# Mutating a minibinder against a phosphoesterase domain

The target was a DNA ligase D-like 3'-phosphoesterase domain-containing protein.

Target sequence: MSLDEYQRLRDFTKSPEPKGSTKKSAGSIFVVHEHHATHLHYDLRLEMGGVLRSWAVPKEPPEKEGVKRLAIQTEDHPLEYADFEGTIPEGMYGAGAVRIWDKGEFSLEEEKEDRLLFLLKGRKLIGRYALIKTKFKGKDSWLLFKRKP

Starting minibinder: MLTPEERALLRRIIDLAREHDMLTPAAEQVLREEVDRGDFDADLWRELFDDVAERFGLPGLTAEDERLLARAAERDRAAR

A model of the two together, with the target as the first chain:
Amino acid sequence: MSLDEYQRLRDFTKSPEPKGSTKKSAGSIFVVHEHHATHLHYDLRLEMGGVLRSWAVPKEPPEKEGVKRLAIQTEDHPLEYADFEGTIPEGMYGAGAVRIWDKGEFSLEEEKEDRLLFLLKGRKLIGRYALIKTKFKGKDSWLLFKRKP
Amino acid sequence: MLTPEERALLRRIIDLAREHDMLTPAAEQVLREEVDRGDFDADLWRELFDDVAERFGLPGLTAEDERLLARAAERDRAAR
Repeated sequence: MSLDEYQRLRDFTKSPEPKGSTKKSAGSIFVVHEHHATHLHYDLRLEMGGVLRSWAVPKEPPEKEGVKRLAIQTEDHPLEYADFEGTIPEGMYGAGAVRIWDKGEFSLEEEKEDRLLFLLKGRKLIGRYALIKTKFKGKDSWLLFKRKP
Repeated sequence: MLTPEERALLRRIIDLAREHDMLTPAAEQVLREEVDRGDFDADLWRELFDDVAERFGLPGLTAEDERLLARAAERDRAAR
């Protein structure tokens, strides 16, 4: 896991986003950012290996069972990004307003190449969740859903 | 609830996707279980249908199949 792609896509002389660095993790958190870009979307970010592994979700992440979302894995983000809220200037990668939609504790139950099973303890997302890799729309596509207890 | 014809359509979409290496084993299992329960997420299945159709030109999916999917989607949106 690295921040090379995150940093390559951004101009920190113009963007309010943190440059960040890869750090040893002090805890296990998740955040969901609501991103008012060209199209409204949500970014699920999970603290793993000293970075925030990230997925763009075109609709609100599921709070209830029975809803499955396509989620597109994006570049890893620095841990400092977990507290970021602000407006990314027009012309920059990811331009638009960024707001925290949910945040809390993340606990990994299982990690495989094609599957993550985990617990979320947020204000909105609470319970057992899964990310299941697919091959729809290319190689970075996953299914995100709440699992039954 | 999905009708028998709609379930058959969704299974055909899964079969075509698997045949063409568009699904991992884990994703296939999740989707088949959803169909077996009669669950339907219109947005998800529209994306899957469009991806299969675009890549492979629909030799196994007909205009009637598209109508069935559209009716199921209308029903799902109305239930939300």

Every structure and binding outcome here was predicted by computer, not measured in an assay.

## The binder's second and third helices

The first mutant changed the binder's leucine 48 to glutamine and aspartate 51 to tryptophan, and its estimated affinity was far below that of the starting design, the incumbent. Both original residues had rested against target Phe136, and Asp51 had hydrogen-bonded to the backbone of target Lys137. No reliable bound structure emerged, perhaps because a polar amide and a bulky indole fitted poorly around Phe136.

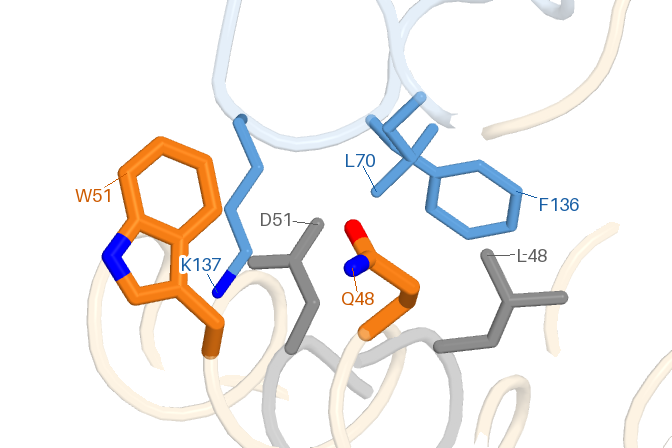
Leucine 48 to glutamine and aspartate 51 to tryptophan, overlaid on the earlier pose, with old side chains gray, new ones orange, and target Leu70, Phe136 and Lys137 blue. Only one of the repeated predictions is pictured each time, with dashes for its possible hydrogen bonds; the text goes by what most predictions agree on, which may be fewer bonds.

Relative to the incumbent, alanine 26 to aspartate with arginine 67 to alanine strengthened the predicted association. Ala26 had only grazed the target, whereas Asp26 formed a salt bridge with target Arg115. Binder position 67 made no lasting contact either way, so the bridge was the likelier cause, though it was not tested alone. Both mutations were kept.

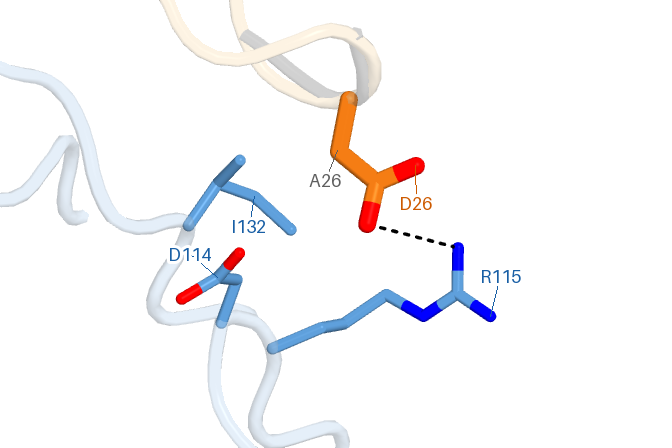
Alanine 26 to aspartate, beside target Asp114, Arg115 and Ile132.

With leucine 31 to aspartate and aspartate 41 to threonine, computed binding strength fell far below the incumbent's. Leu31 had touched target Leu143, and Asp41 had hydrogen-bonded to the backbone of target Lys68. The mutant could not be placed with confidence, plausibly because burying a carboxylate against leucine is costly.

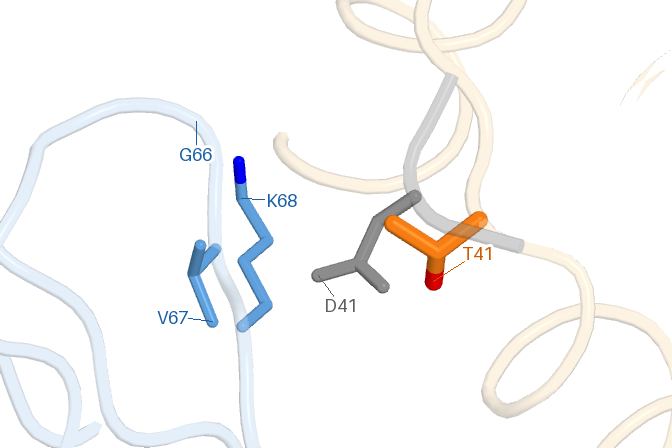
Aspartate 41 to threonine, overlaid on the earlier pose near target Gly66, Val67 and Lys68.

Changing leucine 23 to glutamate and glutamate 47 to glutamine left the modelled grip much looser. The old side chains had lain against target Phe136 and Leu70, respectively. No convincing complex formed, and a charge beside the phenyl ring seemed the harsher change.

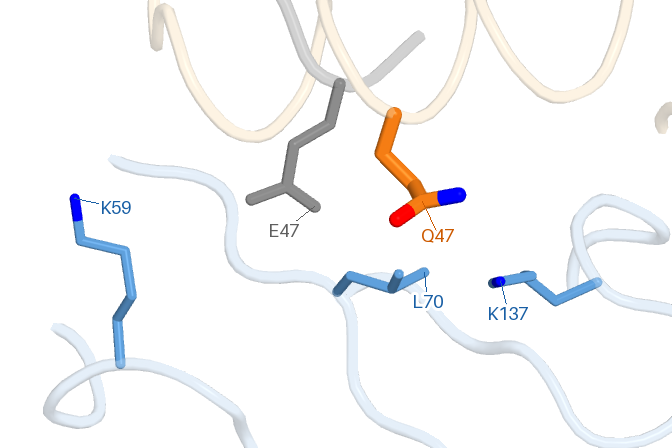
Glutamate 47 to glutamine, with target Lys59, Leu70 and Lys137.

On the next prediction, leucine 23 to tyrosine with valine 52 to tyrosine would make binding much weaker. Both aliphatic residues had contacted target Phe136 in the incumbent. The larger rings may have crowded it, though the mutant's placement was too uncertain to tell.

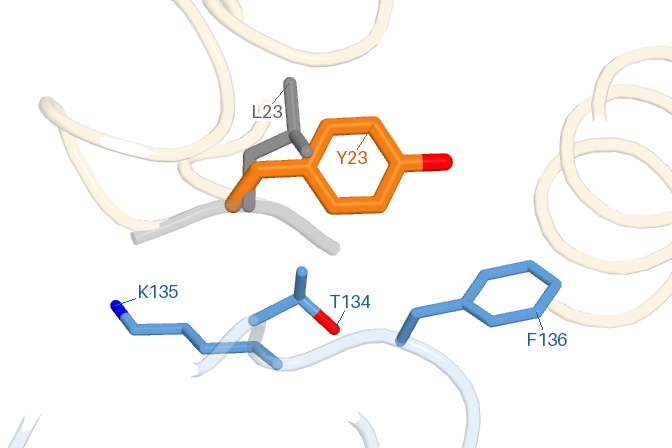
Leucine 23 to tyrosine, with target Thr134, Lys135 and Phe136.

## The hydrophobic patch and its charged rim

For leucine 31 to isoleucine with arginine 37 to lysine, estimated affinity was lower than the incumbent's. Ile31 still met target Leu143, and Lys37 still held a positive charge near target Lys148. Binder Asp41 gained a salt bridge to target Arg69, while binder Asp21 stopped packing against target Lys135. These mixed shifts offered no clear explanation.

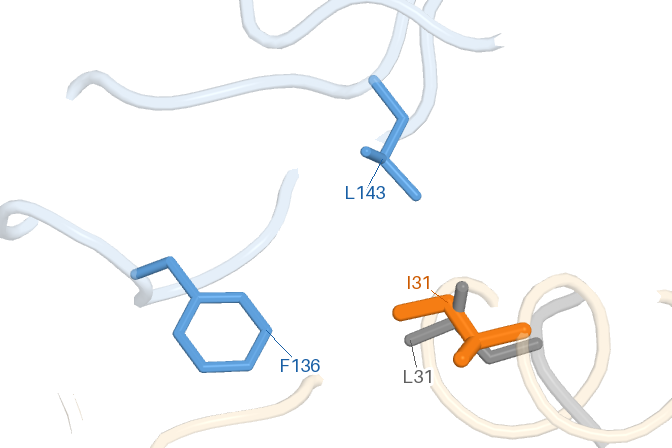
Leucine 31 to isoleucine, beside target Phe136 and Leu143.

Compared with the incumbent, alanine 27 to lysine plus valine 52 to isoleucine greatly weakened the predicted association. Ala27 had sat against target Thr134, and Val52 against target Phe136. The mutant found no dependable pose, possibly because lysine could not fit where a methyl group had.

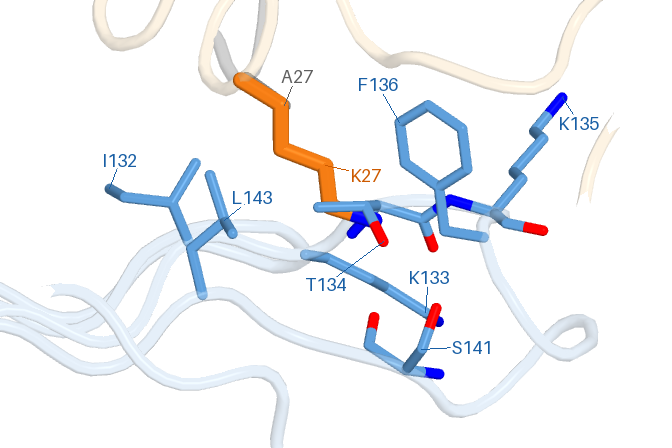
Alanine 27 to lysine, overlaid on the earlier pose near target Ile132, Thr134 and Leu143.

Computed binding strength for glutamate 47 to methionine with leucine 69 to methionine was below the incumbent's. Met47 preserved the contact with target Leu70, and binder position 69 had no steady partner before or after. The cost may have arisen elsewhere: binder Glu34 and Asp41 lost their polar bonds to target Lys68, as did binder Arg55 to the backbone of target Lys135.

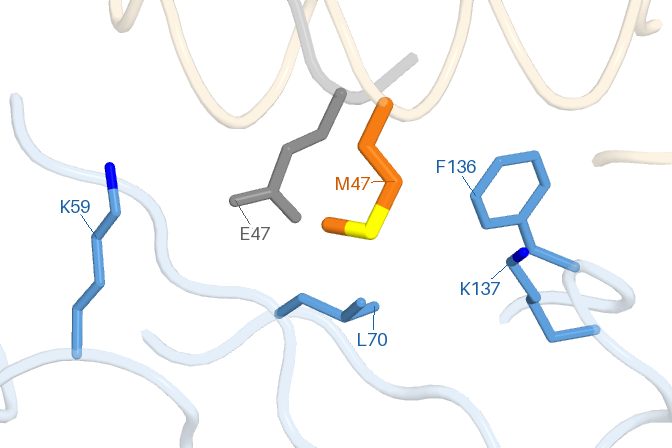
Glutamate 47 to methionine, among target Lys59, Leu70, Phe136 and Lys137.

After arginine 37 to isoleucine and aspartate 43 to glutamine, the modelled grip was far looser. Arg37 had sat near like charges on target Lys68 and Lys148, while Asp43 had formed salt bridges with target Lys59 and Arg69. No trustworthy pose remained, so losing those bridges may have outweighed any relief from repulsion.

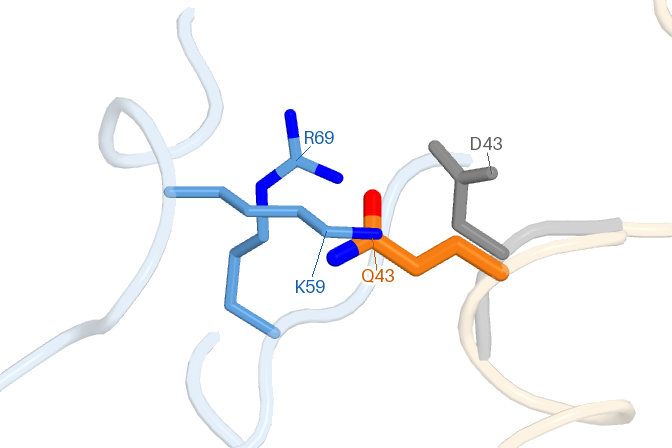
Aspartate 43 to glutamine, overlaid on the earlier pose beside target Lys59 and Arg69.

Leucine 31 to isoleucine with leucine 48 to methionine would, by prediction, make binding weaker. The new residues kept their respective contacts with target Leu143 and Phe136. However, binder Thr24 stopped packing against target Thr134, and binder Arg55 lost its hydrogen bond to target Lys135, suggesting that the altered shapes disturbed the fit nearby.

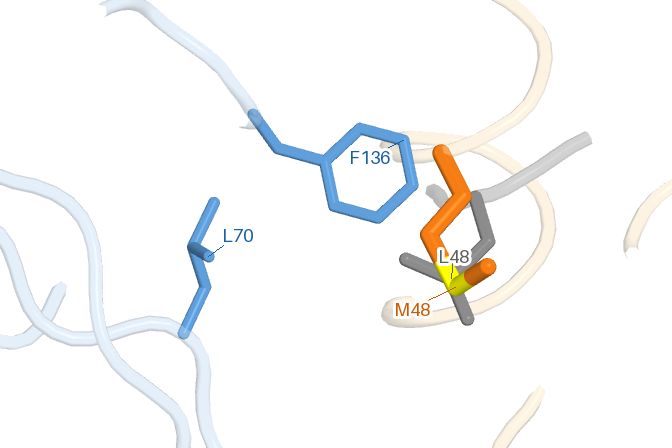
Leucine 48 to methionine, with target Leu70 and Phe136.

The mutant combining leucine 31 to phenylalanine and arginine 37 to aspartate had a higher estimated affinity than the incumbent. Phe31 kept leucine's contact with target Leu143 and also reached target Phe136. Asp37 had no stable partner in this model, but the positive charge near target Lys68 and Lys148 was gone. Fuller packing, less repulsion or both probably helped, despite a lost backbone hydrogen bond between binder Met22 and target Lys135. This mutant became the incumbent.

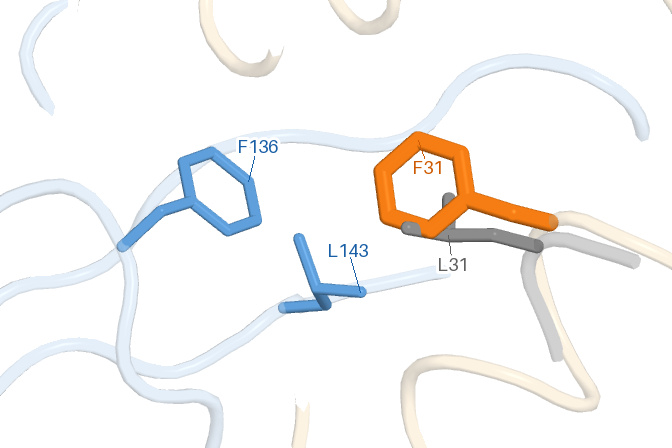
Leucine 31 to phenylalanine, beside target Phe136 and Leu143.

Against that incumbent, aspartate 43 to glutamine with leucine 48 to lysine sharply weakened the computed association. Asp43 had paired with target Lys59, and Leu48 had leaned on target Phe136. No credible complex was found, perhaps because the mutations both removed an attraction and put a charge into a hydrophobic contact.

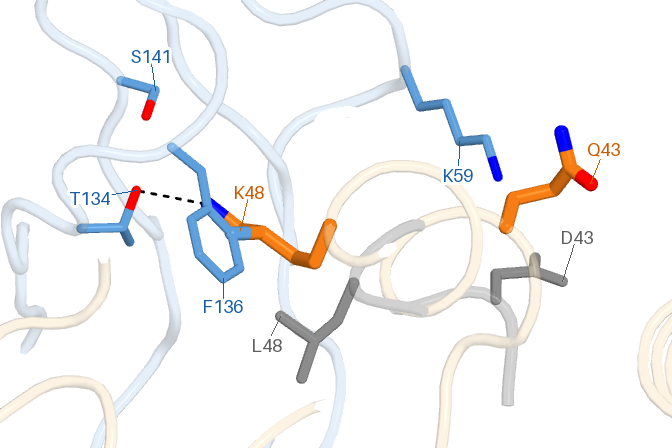
Leucine 48 to lysine and aspartate 43 to glutamine, with target Lys59, Thr134, Phe136 and Ser141.

## The second helix, its flanking loops and position 51

With valine 30 to asparagine and aspartate 39 to leucine, predicted binding strength was far below the incumbent's. Asn30 kept valine's contacts with target Lys68 and Phe145 and added a hydrogen bond to that lysine, but lost target Leu143. Leu39 still touched target Gly66 but gave up a salt bridge to target Lys148. The new hydrogen bond apparently could not repay those losses.

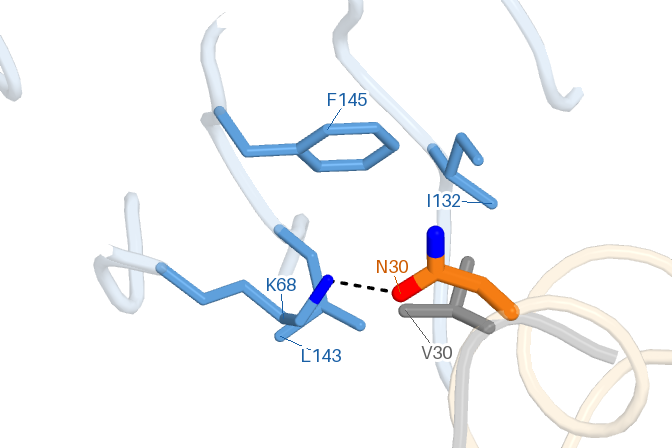
Valine 30 to asparagine, among target Lys68, Ile132, Leu143 and Phe145.

Aspartate 26 to serine with aspartate 51 to proline made the modelled grip much looser. Ser26 traded the salt bridge to target Arg115 for hydrogen bonds to target Asp114. Pro51 only brushed target Phe136 and lost aspartate's hold on target Lys137. Proline may also have distorted the binder's third helix.

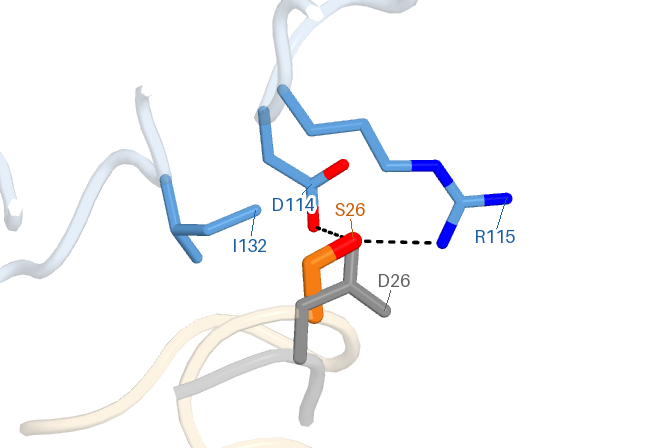
Aspartate 26 to serine, beside target Asp114, Arg115 and Ile132.

The prediction for leucine 23 to asparagine with aspartate 39 to glutamate was much weaker binding. Leu23 had contacted target Phe136, and Asp39 had engaged target Gly66 and Lys148, but the mutant had no well-defined pose. Since glutamate preserved the charge, losing the leucine was the stronger suspect, consistent with the earlier mutants at position 23.

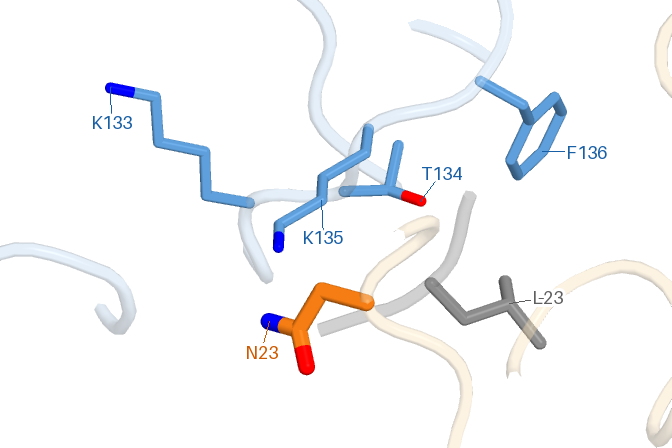
Leucine 23 to asparagine, overlaid on the earlier pose near target Lys133, Thr134, Lys135 and Phe136.

For glutamate 34 to aspartate with aspartate 41 to serine, estimated affinity was higher than the incumbent's. The shorter Asp34 retained the salt bridge to target Lys68. Ser41 hydrogen-bonded to that lysine's backbone, whereas Asp41 had by then been only skimming the target. Binder Leu44 also gained contacts with target Leu70 and Phe136, so the smaller side chains may have let the binder settle closer. Both mutations were carried forward.

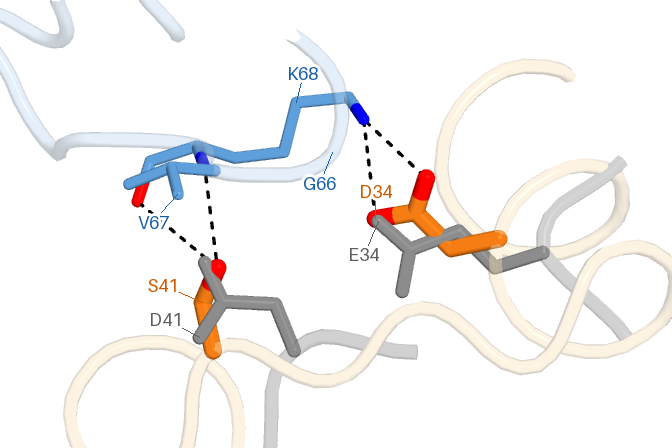
Aspartate 41 to serine and glutamate 34 to aspartate, with target Gly66, Val67 and Lys68.

Relative to this incumbent, aspartate 37 to glutamate with aspartate 51 to alanine weakened the predicted association. Asp37 now had a salt bridge to target Lys148, which Glu37 preserved. Ala51 still touched target Phe136 but lost the packing and hydrogen bond with target Lys137, and binder Leu44 slipped off Phe136. That pointed toward position 51 without isolating it.

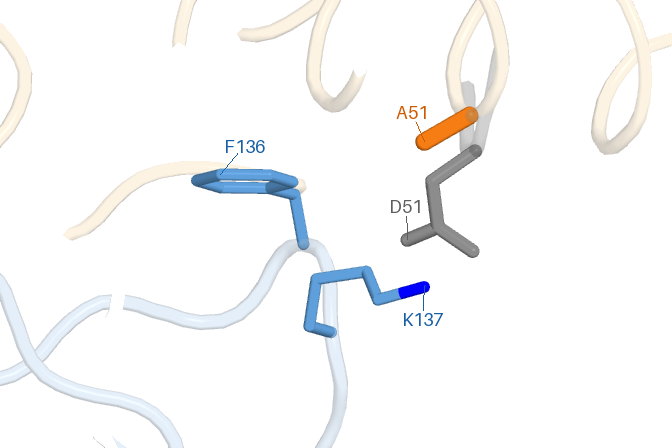
Aspartate 51 to alanine, beside target Phe136 and Lys137.

## The whole interface

The best design carried Asp26, Phe31, Asp34, Asp37, Ser41 and Ala67. It had a confidently modelled interface and was predicted to bind far better than the starting minibinder.

Final sequence: MLTPEERALLRRIIDLAREHDMLTPDAEQVFREDVDDGDFSADLWRELFDDVAERFGLPGLTAEDEALLARAAERDRAAR

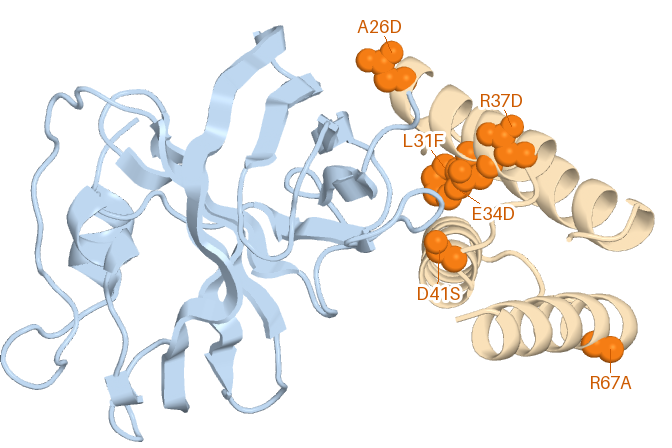
The final complex, with the target pale blue, the binder pale orange and side chains that differ from the start as orange spheres.

Because mutations came in pairs, preferences at single positions remained inferences. The predictions favored a hydrophobic center, with binder Leu23, Phe31, Leu44 and Leu48 around target Phe136, binder Val30 against target Leu143 and Phe145, and a small residue, binder Ala27, against target Thr134.

Around that center, they favored acids facing the target's basic side chains: binder Asp26 for target Arg115, Asp34 for Lys68, Asp37 and Asp39 for Lys148, and Asp43 for Lys59. Binder Ser41 and Asp51 added hydrogen bonds to the target's backbone.

The predictions argued against charged or polar residues in the center, a long side chain at binder position 27, proline in the third helix and removal of the salt-bridging acids. Even conservative swaps such as Ile31 and Met48 appeared only in mutants with weaker computed binding, and the only added aromatic ring in a favored design was Phe31, which spanned target Phe136 and Leu143.